Substitutions in a minibinder against a Mesorhizobium acetyltransferase

The target was a GCN5-related N-acetyltransferase from Mesorhizobium, possibly a single domain of the protein: MAPRLQAEHDLPSAELDAVEERLRDYNRRLTGRDDDRALIFALRDEHGRAVGIAAGYSWAGIAGLTLMWVDETYRGLGHGRKLLNAFVAEAAARGSLRIWVSTHNFQAPGLYEKAGFERMSELTGWPEGQSNIILCKTIQST

The starting design was a 68-residue minibinder: NEEIKKFLRKLKKEFALLYYEVMEEVYEIIDEAQEEGDKEKKKKFEDLADFLSELYLKIIKIFNELIR

Modelled complex:
């Protein structure tokens, strides 16, 4: 019985999470690396609300920063640097060799470059007139 | 020697926790200096934060090499 292809742009996140778990199991089986871990730092105000988050993961000797956000009312005050430094410090403590991040040119790529990240690639035209930049920081050589 | 590496892993963990605690205090000083408009104090402690971050990475690298 042949499977059917369907457009499901509203697929519930719980189903996607379950599929992502199966993919991680596949990756663990093929590589022998089961050390995937969330890596998250948050800045919270006096009421407990998150006003900044750096989030990602580490796996198999690489850390990936997948979310960097600082609330608009707290921007320009050095909080992004605090979050990035904490992320880098934790990745290093876990033994990560490298960290990568993806950011748009209109965000603050200079934040990463000042912290020793180097540009690896750039996808132009996303959106038109702008670009997305992948940067990488080497923490420790093999 | 696995016994020594186990001890070194414990020491590395405690060092990282101390670093996070110290950096939180340094950042609080920076934030207060910003609010007070004290540009000299802000820059001084930003330079300290940069120094401590670089020192931390060097020390963690040594731990990682000894533990591997």

The site centered on a target helix running from about His79 to Ala93. At one end stood the charged Arg81 and Lys82, beside the loop residues Leu77 and Gly78. Past Asn85, the surface turned nonpolar at Val88, Ala89, Ala92 and Ala93, with Glu90, the strand residue Phe41 and a loop carrying Ile139 and Gln140 nearby. The binder laid two helices against this surface. All structures and outcomes described here were computed predictions, and none came from an experiment. Each design was made from the best one so far, the current lead, and compared with it.

The first design, Glu46Trp in the binder's second helix, ranked far better than the start. The glutamate had made no lasting contact, whereas the tryptophan lay against the target's Gly78 and Arg81. Glycine leaves the backbone exposed and arginine offers a long side chain with a flat tip, so a broad indole ring probably suited both. This design became the current lead.

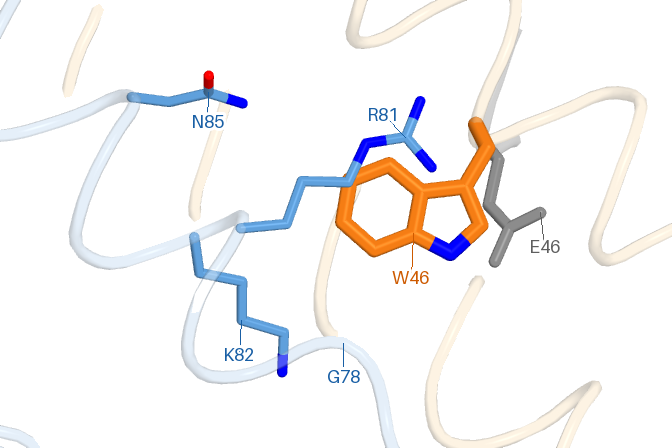
Glu46Trp beside target Gly78, Arg81, Lys82 and Asn85, with the old side chain in gray, the new one in orange and target residues in blue. Each close-up shows one of several predicted models, with close polar atoms joined by dashes; some don't hold up in repeat predictions, and the text doesn't count them.

Tyr27Asp in the first helix, with Tyr56Phe and Lys61Asn in the second, came out far behind in the prediction. Asp27 still touched the target's Lys82 but lost the tyrosine's hydrogen bond to Asn85. Phe56 stayed against target Ala89, without a hydroxyl to bond to its backbone. Asn61 kept the contact with target Gln140 and added a hydrogen bond to the backbone of Ile139. This design alone could not show which change was costly.

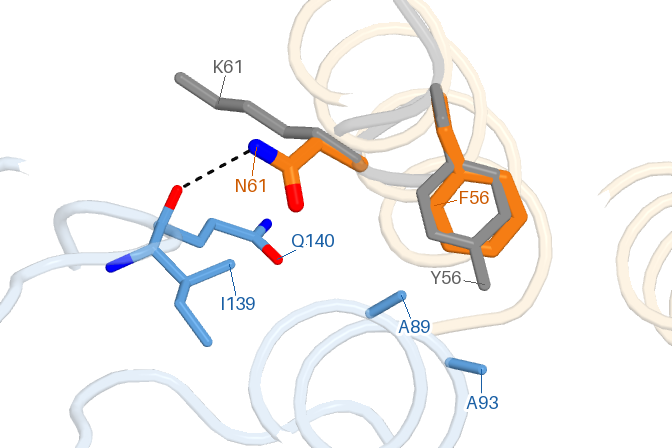
Lys61Asn and Tyr56Phe with target Ala89, Ala93, Ile139 and Gln140.

The pair Tyr27Asp and Lys61Asn also ranked far worse. Asp27 now formed a salt bridge with target Arg81, and Asn61 again reached the Ile139 backbone, but the bond to Asn85 was still missing. The binder's Tyr20 also traded its contact with target Phe41 for one with Ala89. Keeping Tyr56 had not rescued the combination.

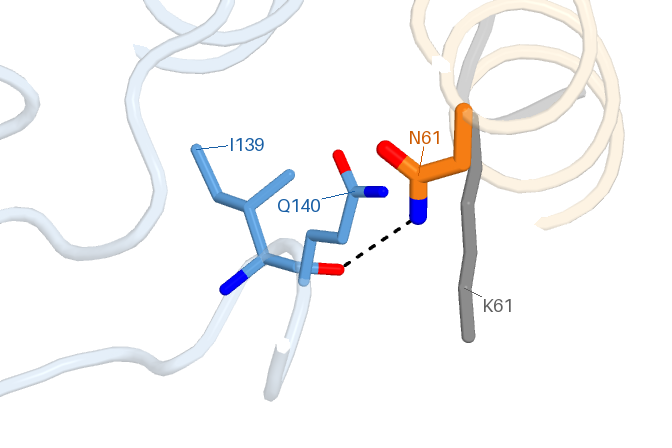
Lys61Asn beside target Ile139 and Gln140.

Combining Tyr27Asp with Tyr56Phe was predicted to impair binding severely. The two residues stayed against target Lys82 and Ala89, respectively, and each lost its hydrogen bond. Tyr27Asp was common to all three combinations and was thus the likeliest cause, perhaps because a short carboxylate could not cover the surface that a tyrosine ring had.

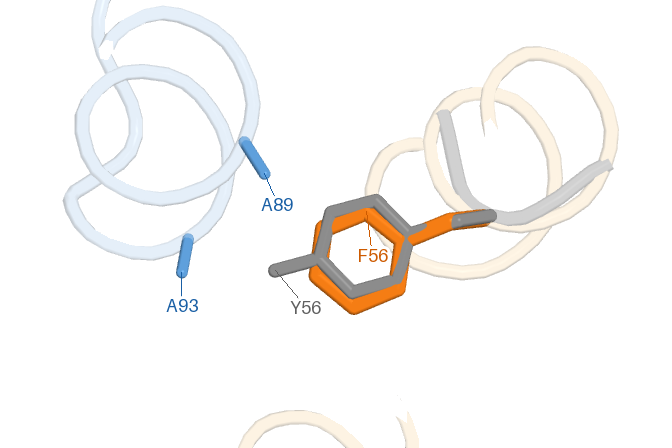
Tyr56Phe beside target Ala89 and Ala93.

A design carrying Tyr20Phe and Gln34Glu in the first helix, along with Lys61Asn, ranked far worse. In the current lead, Tyr20 touched target Phe41 and hydrogen-bonded to both the side chain and backbone of Glu90, while Gln34 rested on target Leu77. The variant could not be placed reliably on the target, so there were no new contacts to interpret.

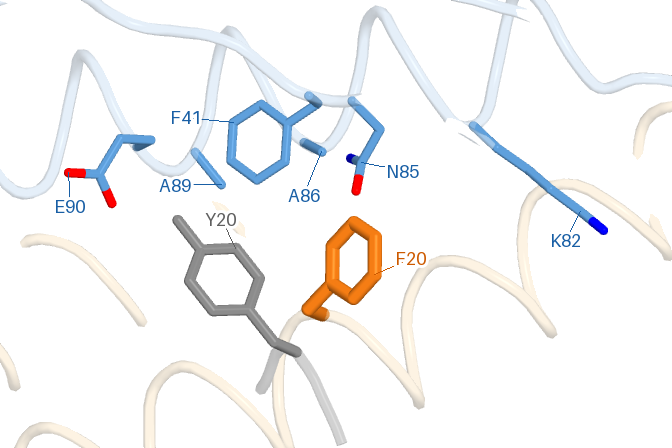
Tyr20Phe with target Phe41, Lys82, Asn85, Ala86, Ala89 and Glu90.

Gln34Glu alone came out far behind as well, again with an uncertain binding position. Glutamate is nearly the same shape as glutamine, which pointed to charge as the problem: a carboxylate may have been costly to hold against the target's nonpolar Leu77. This substitution was enough to account for the preceding result, leaving Tyr20Phe and Lys61Asn unjudged.

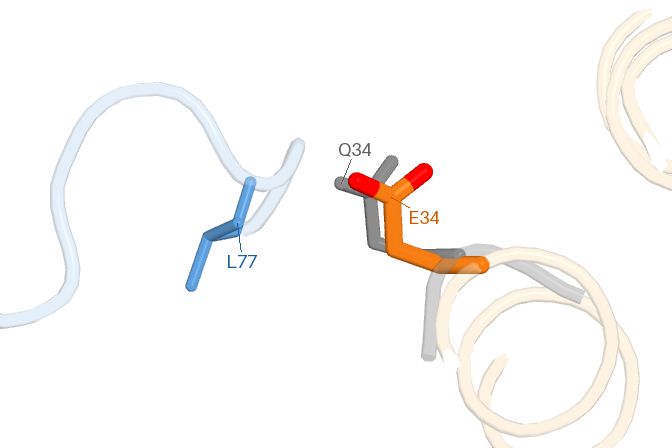
Gln34Glu near target Leu77, with the variant laid onto the earlier design's pose.

The single substitution Tyr27Gln was predicted to be very harmful, and no dependable arrangement of the complex emerged. Tyrosine had both leaned on target Lys82 and hydrogen-bonded to Asn85. Glutamine can form hydrogen bonds and is uncharged, so the trouble with aspartate was probably more than its charge. Both replacements lacked the ring and its reach.

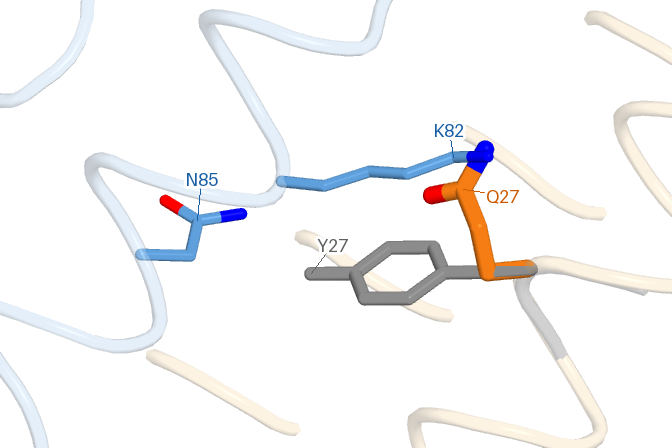
Tyr27Gln near target Lys82 and Asn85, with the variant laid onto the earlier design's pose.

With Tyr56Leu, the design ranked far worse, and its placement was again unclear. The tyrosine had covered target Ala89 and bonded to its backbone. Leucine is nonpolar but has neither a flat ring nor a hydroxyl, so hydrophobicity alone seemed insufficient here.

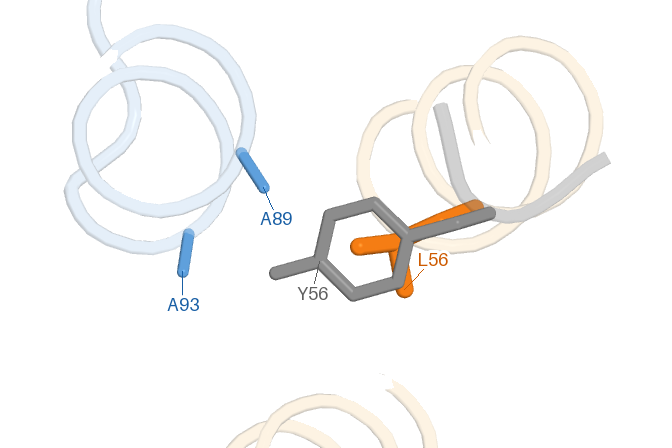
Tyr56Leu beside target Ala89 and Ala93.

Trp46Glu, Ser53Tyr and Lys58Glu, all in the second helix, together came out behind the current lead. Restoring glutamate removed the contacts with target Gly78 and Arg81, and the binder's Gln34 lost touch with Leu77. Tyr53 lay across target Asn85 and Val88, where serine had only grazed Asn85. Position 58 made no consistent contact in either form. The added bulk at 53 may have offset part of the loss of tryptophan, though it was not tested alone.

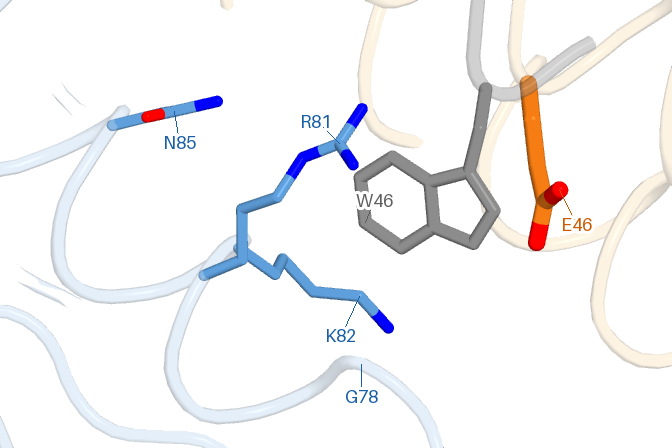
Trp46Glu with target Gly78, Arg81, Lys82 and Asn85.

The combination of Leu11Glu, Trp46Glu and Tyr56His was predicted to impair binding greatly, and it gave no trustworthy model of the complex. Leu11, in the first helix, had not engaged the target, but the other substitutions removed the ring over target Gly78 and Arg81 and put a smaller, more polar ring at the position facing Ala89. Losing tryptophan probably contributed, although the effects could not be separated.

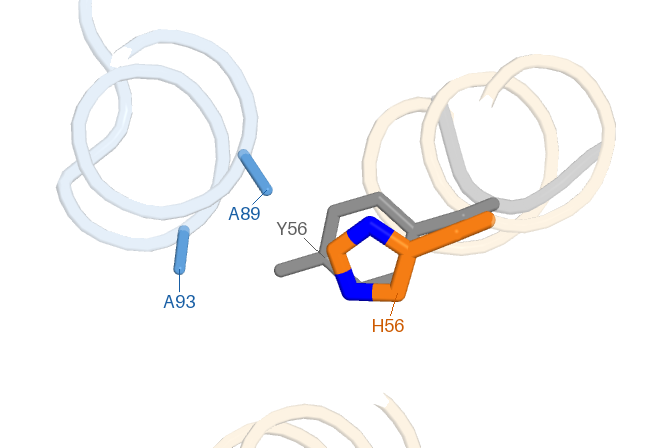
Tyr56His beside target Ala89 and Ala93.

Trp46Tyr by itself ranked far worse. The prediction did not settle on a position for the binder, so the tyrosine's contacts were unknown. Since both glutamate and tyrosine fell well short of tryptophan, the target patch at Gly78 and Arg81 seemed to need the size or shape of the fused indole rings, beyond simple aromatic character.

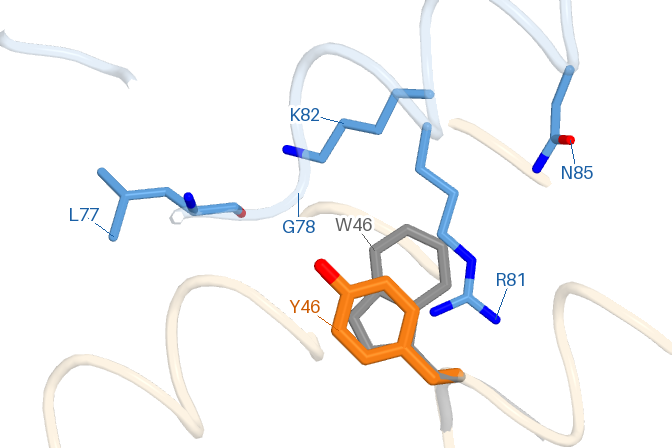
Trp46Tyr near target Leu77, Gly78, Arg81, Lys82 and Asn85, with the variant laid onto the earlier design's pose.

Lys61Trp and Asn64Gln, toward the end of the second helix, were together predicted to be harmful. Trp61 touched target Gln140 as lysine had. Gln64 preserved the hydrogen bond to the backbone of target Ala92 and also reached Gly95, while the binder's Tyr20 gained packing against Glu90. These contacts did not explain the decline.

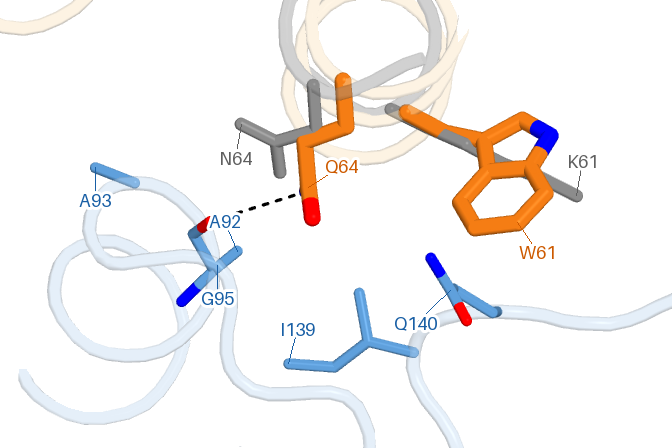
Asn64Gln and Lys61Trp with target Ala92, Ala93, Gly95, Ile139 and Gln140.

Ser53Leu with Lys61Asn came out ahead in the prediction. Leucine settled against target Asn85, which the small serine had scarcely reached. Asn61 retained the contact with target Gln140 and hydrogen-bonded to the Ile139 backbone, a natural partner for a short amide. Filling a gap and securing the loop were both plausible gains, and neither could be credited alone. Both substitutions joined Trp46 in the current lead.

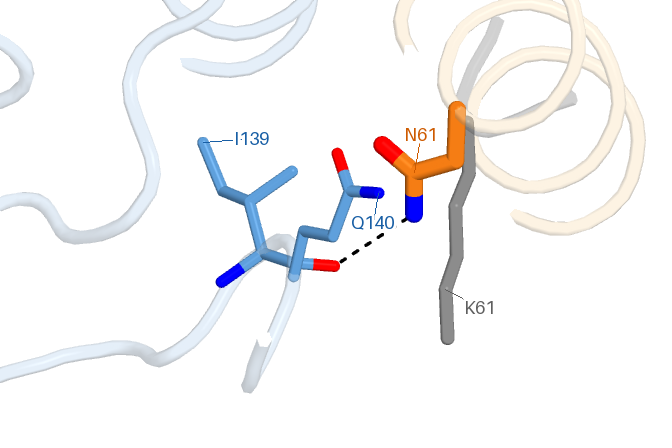
Lys61Asn with target Ile139 and Gln140.

The next design, with Gln34Tyr, Tyr56Val and Asn61Gln, ranked worse. Tyr34 maintained the contact with target Leu77, but the short Val56 no longer reached Ala89. Gln61 stayed beside target Gln140 and lost the bond to Ile139. New packing of binder Tyr20 against target Glu90, and of binder Ile60 against Ala93, apparently did not compensate.

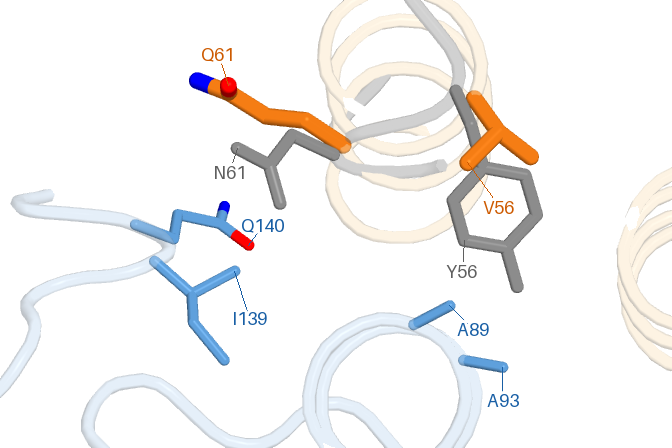
Asn61Gln and Tyr56Val with target Ala89, Ala93, Ile139 and Gln140.

Trp46Glu paired with Asn61Glu fell far behind in the prediction. Glu61 exchanged the bond to target Ile139 for bonds to the backbone and side chain of Ser141, and binder Asn64 gained one to Gln140. Position 46, however, again lost its hold on target Gly78 and Arg81. Hydrogen bonds at the edge of an interface compete with water and were probably a poor trade for the tryptophan.

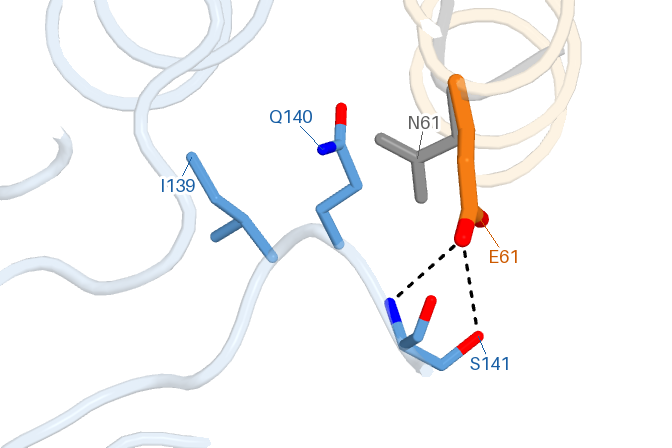
Asn61Glu beside target Ile139, Gln140 and Ser141.

Lys42Tyr, early in the second helix, was predicted to be harmless, ranking about level with the current lead. Neither side chain made lasting contact with the target, so the ring presumably had nothing to cover. It was not carried forward.

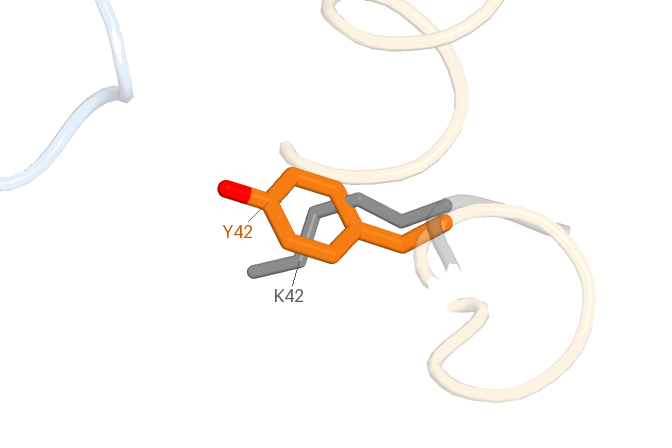
Lys42Tyr, with no target residue close enough to be drawn.

Ala16Thr and Tyr20Phe in the first helix, together with Tyr56Phe, were predicted to improve binding. Thr16 reached target Ala93, where alanine had made no steady contact. Phe20 gave up the hydrogen bonds to target Glu90 and nestled among Phe41, Ala86, Ala89 and Glu90. Phe56 lost its backbone bond but still covered Ala89. Closer nonpolar packing on this alanine-rich surface may have outweighed the lost bonds, although no single substitution was isolated. Both phenylalanines had appeared earlier in much poorer designs, probably pulled down by Tyr27Asp or Gln34Glu. All three substitutions were kept.

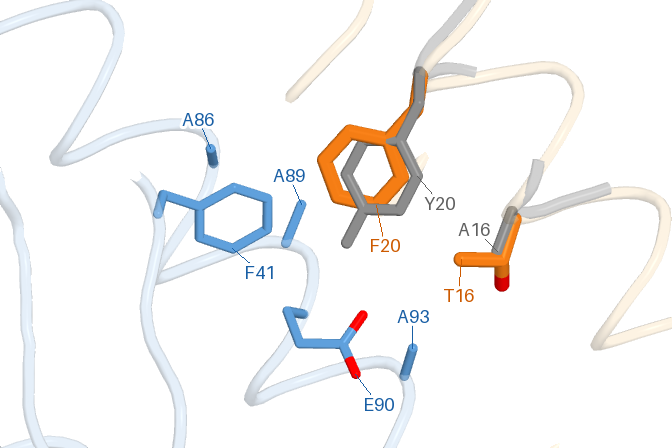
Tyr20Phe and Ala16Thr with target Phe41, Ala86, Ala89, Glu90 and Ala93.

That design was the best overall, ranking far better than the start, and its interface was predicted with confidence. It carried Ala16Thr, Tyr20Phe, Glu46Trp, Ser53Leu, Tyr56Phe and Lys61Asn: NEEIKKFLRKLKKEFTLLYFEVMEEVYEIIDEAQEEGDKEKKKKFWDLADFLLELFLKIINIFNELIR

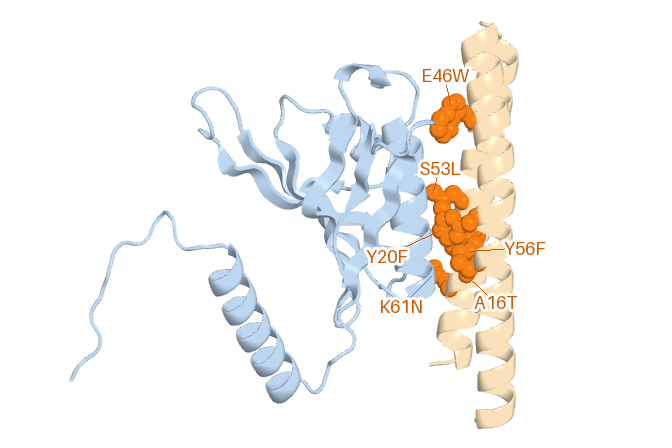
The whole final complex, with the target in pale blue, the binder in pale orange and side chains that differ from the start as orange spheres.

The predictions favored a binder that covered the length of the target helix with well-fitted side chains. At the charged end, the clearest preferences were for tryptophan at 46 over target Gly78 and Arg81, tyrosine at 27 against Lys82 and Asn85, and neutral glutamine at 34 beside Leu77. The binder's Asp31 and Asp50 formed salt bridges with Lys82 and Arg81, though neither was varied.

Along the nonpolar stretch, the predictions favored aromatic rings at binder positions 20 and 56 around target Ala89, with the hydroxyls apparently dispensable, alongside the binder's unchanged Leu57 and Ile60. Threonine at 16 against target Ala93, leucine at 53 against Asn85 and Ala89, and asparagine at 61 bonded to the Ile139 backbone were also favored, but only as parts of combinations. The changes to avoid, by these predictions, were a smaller side chain in place of Trp46, loss of the ring at 27 or 56, and a negative charge at 34.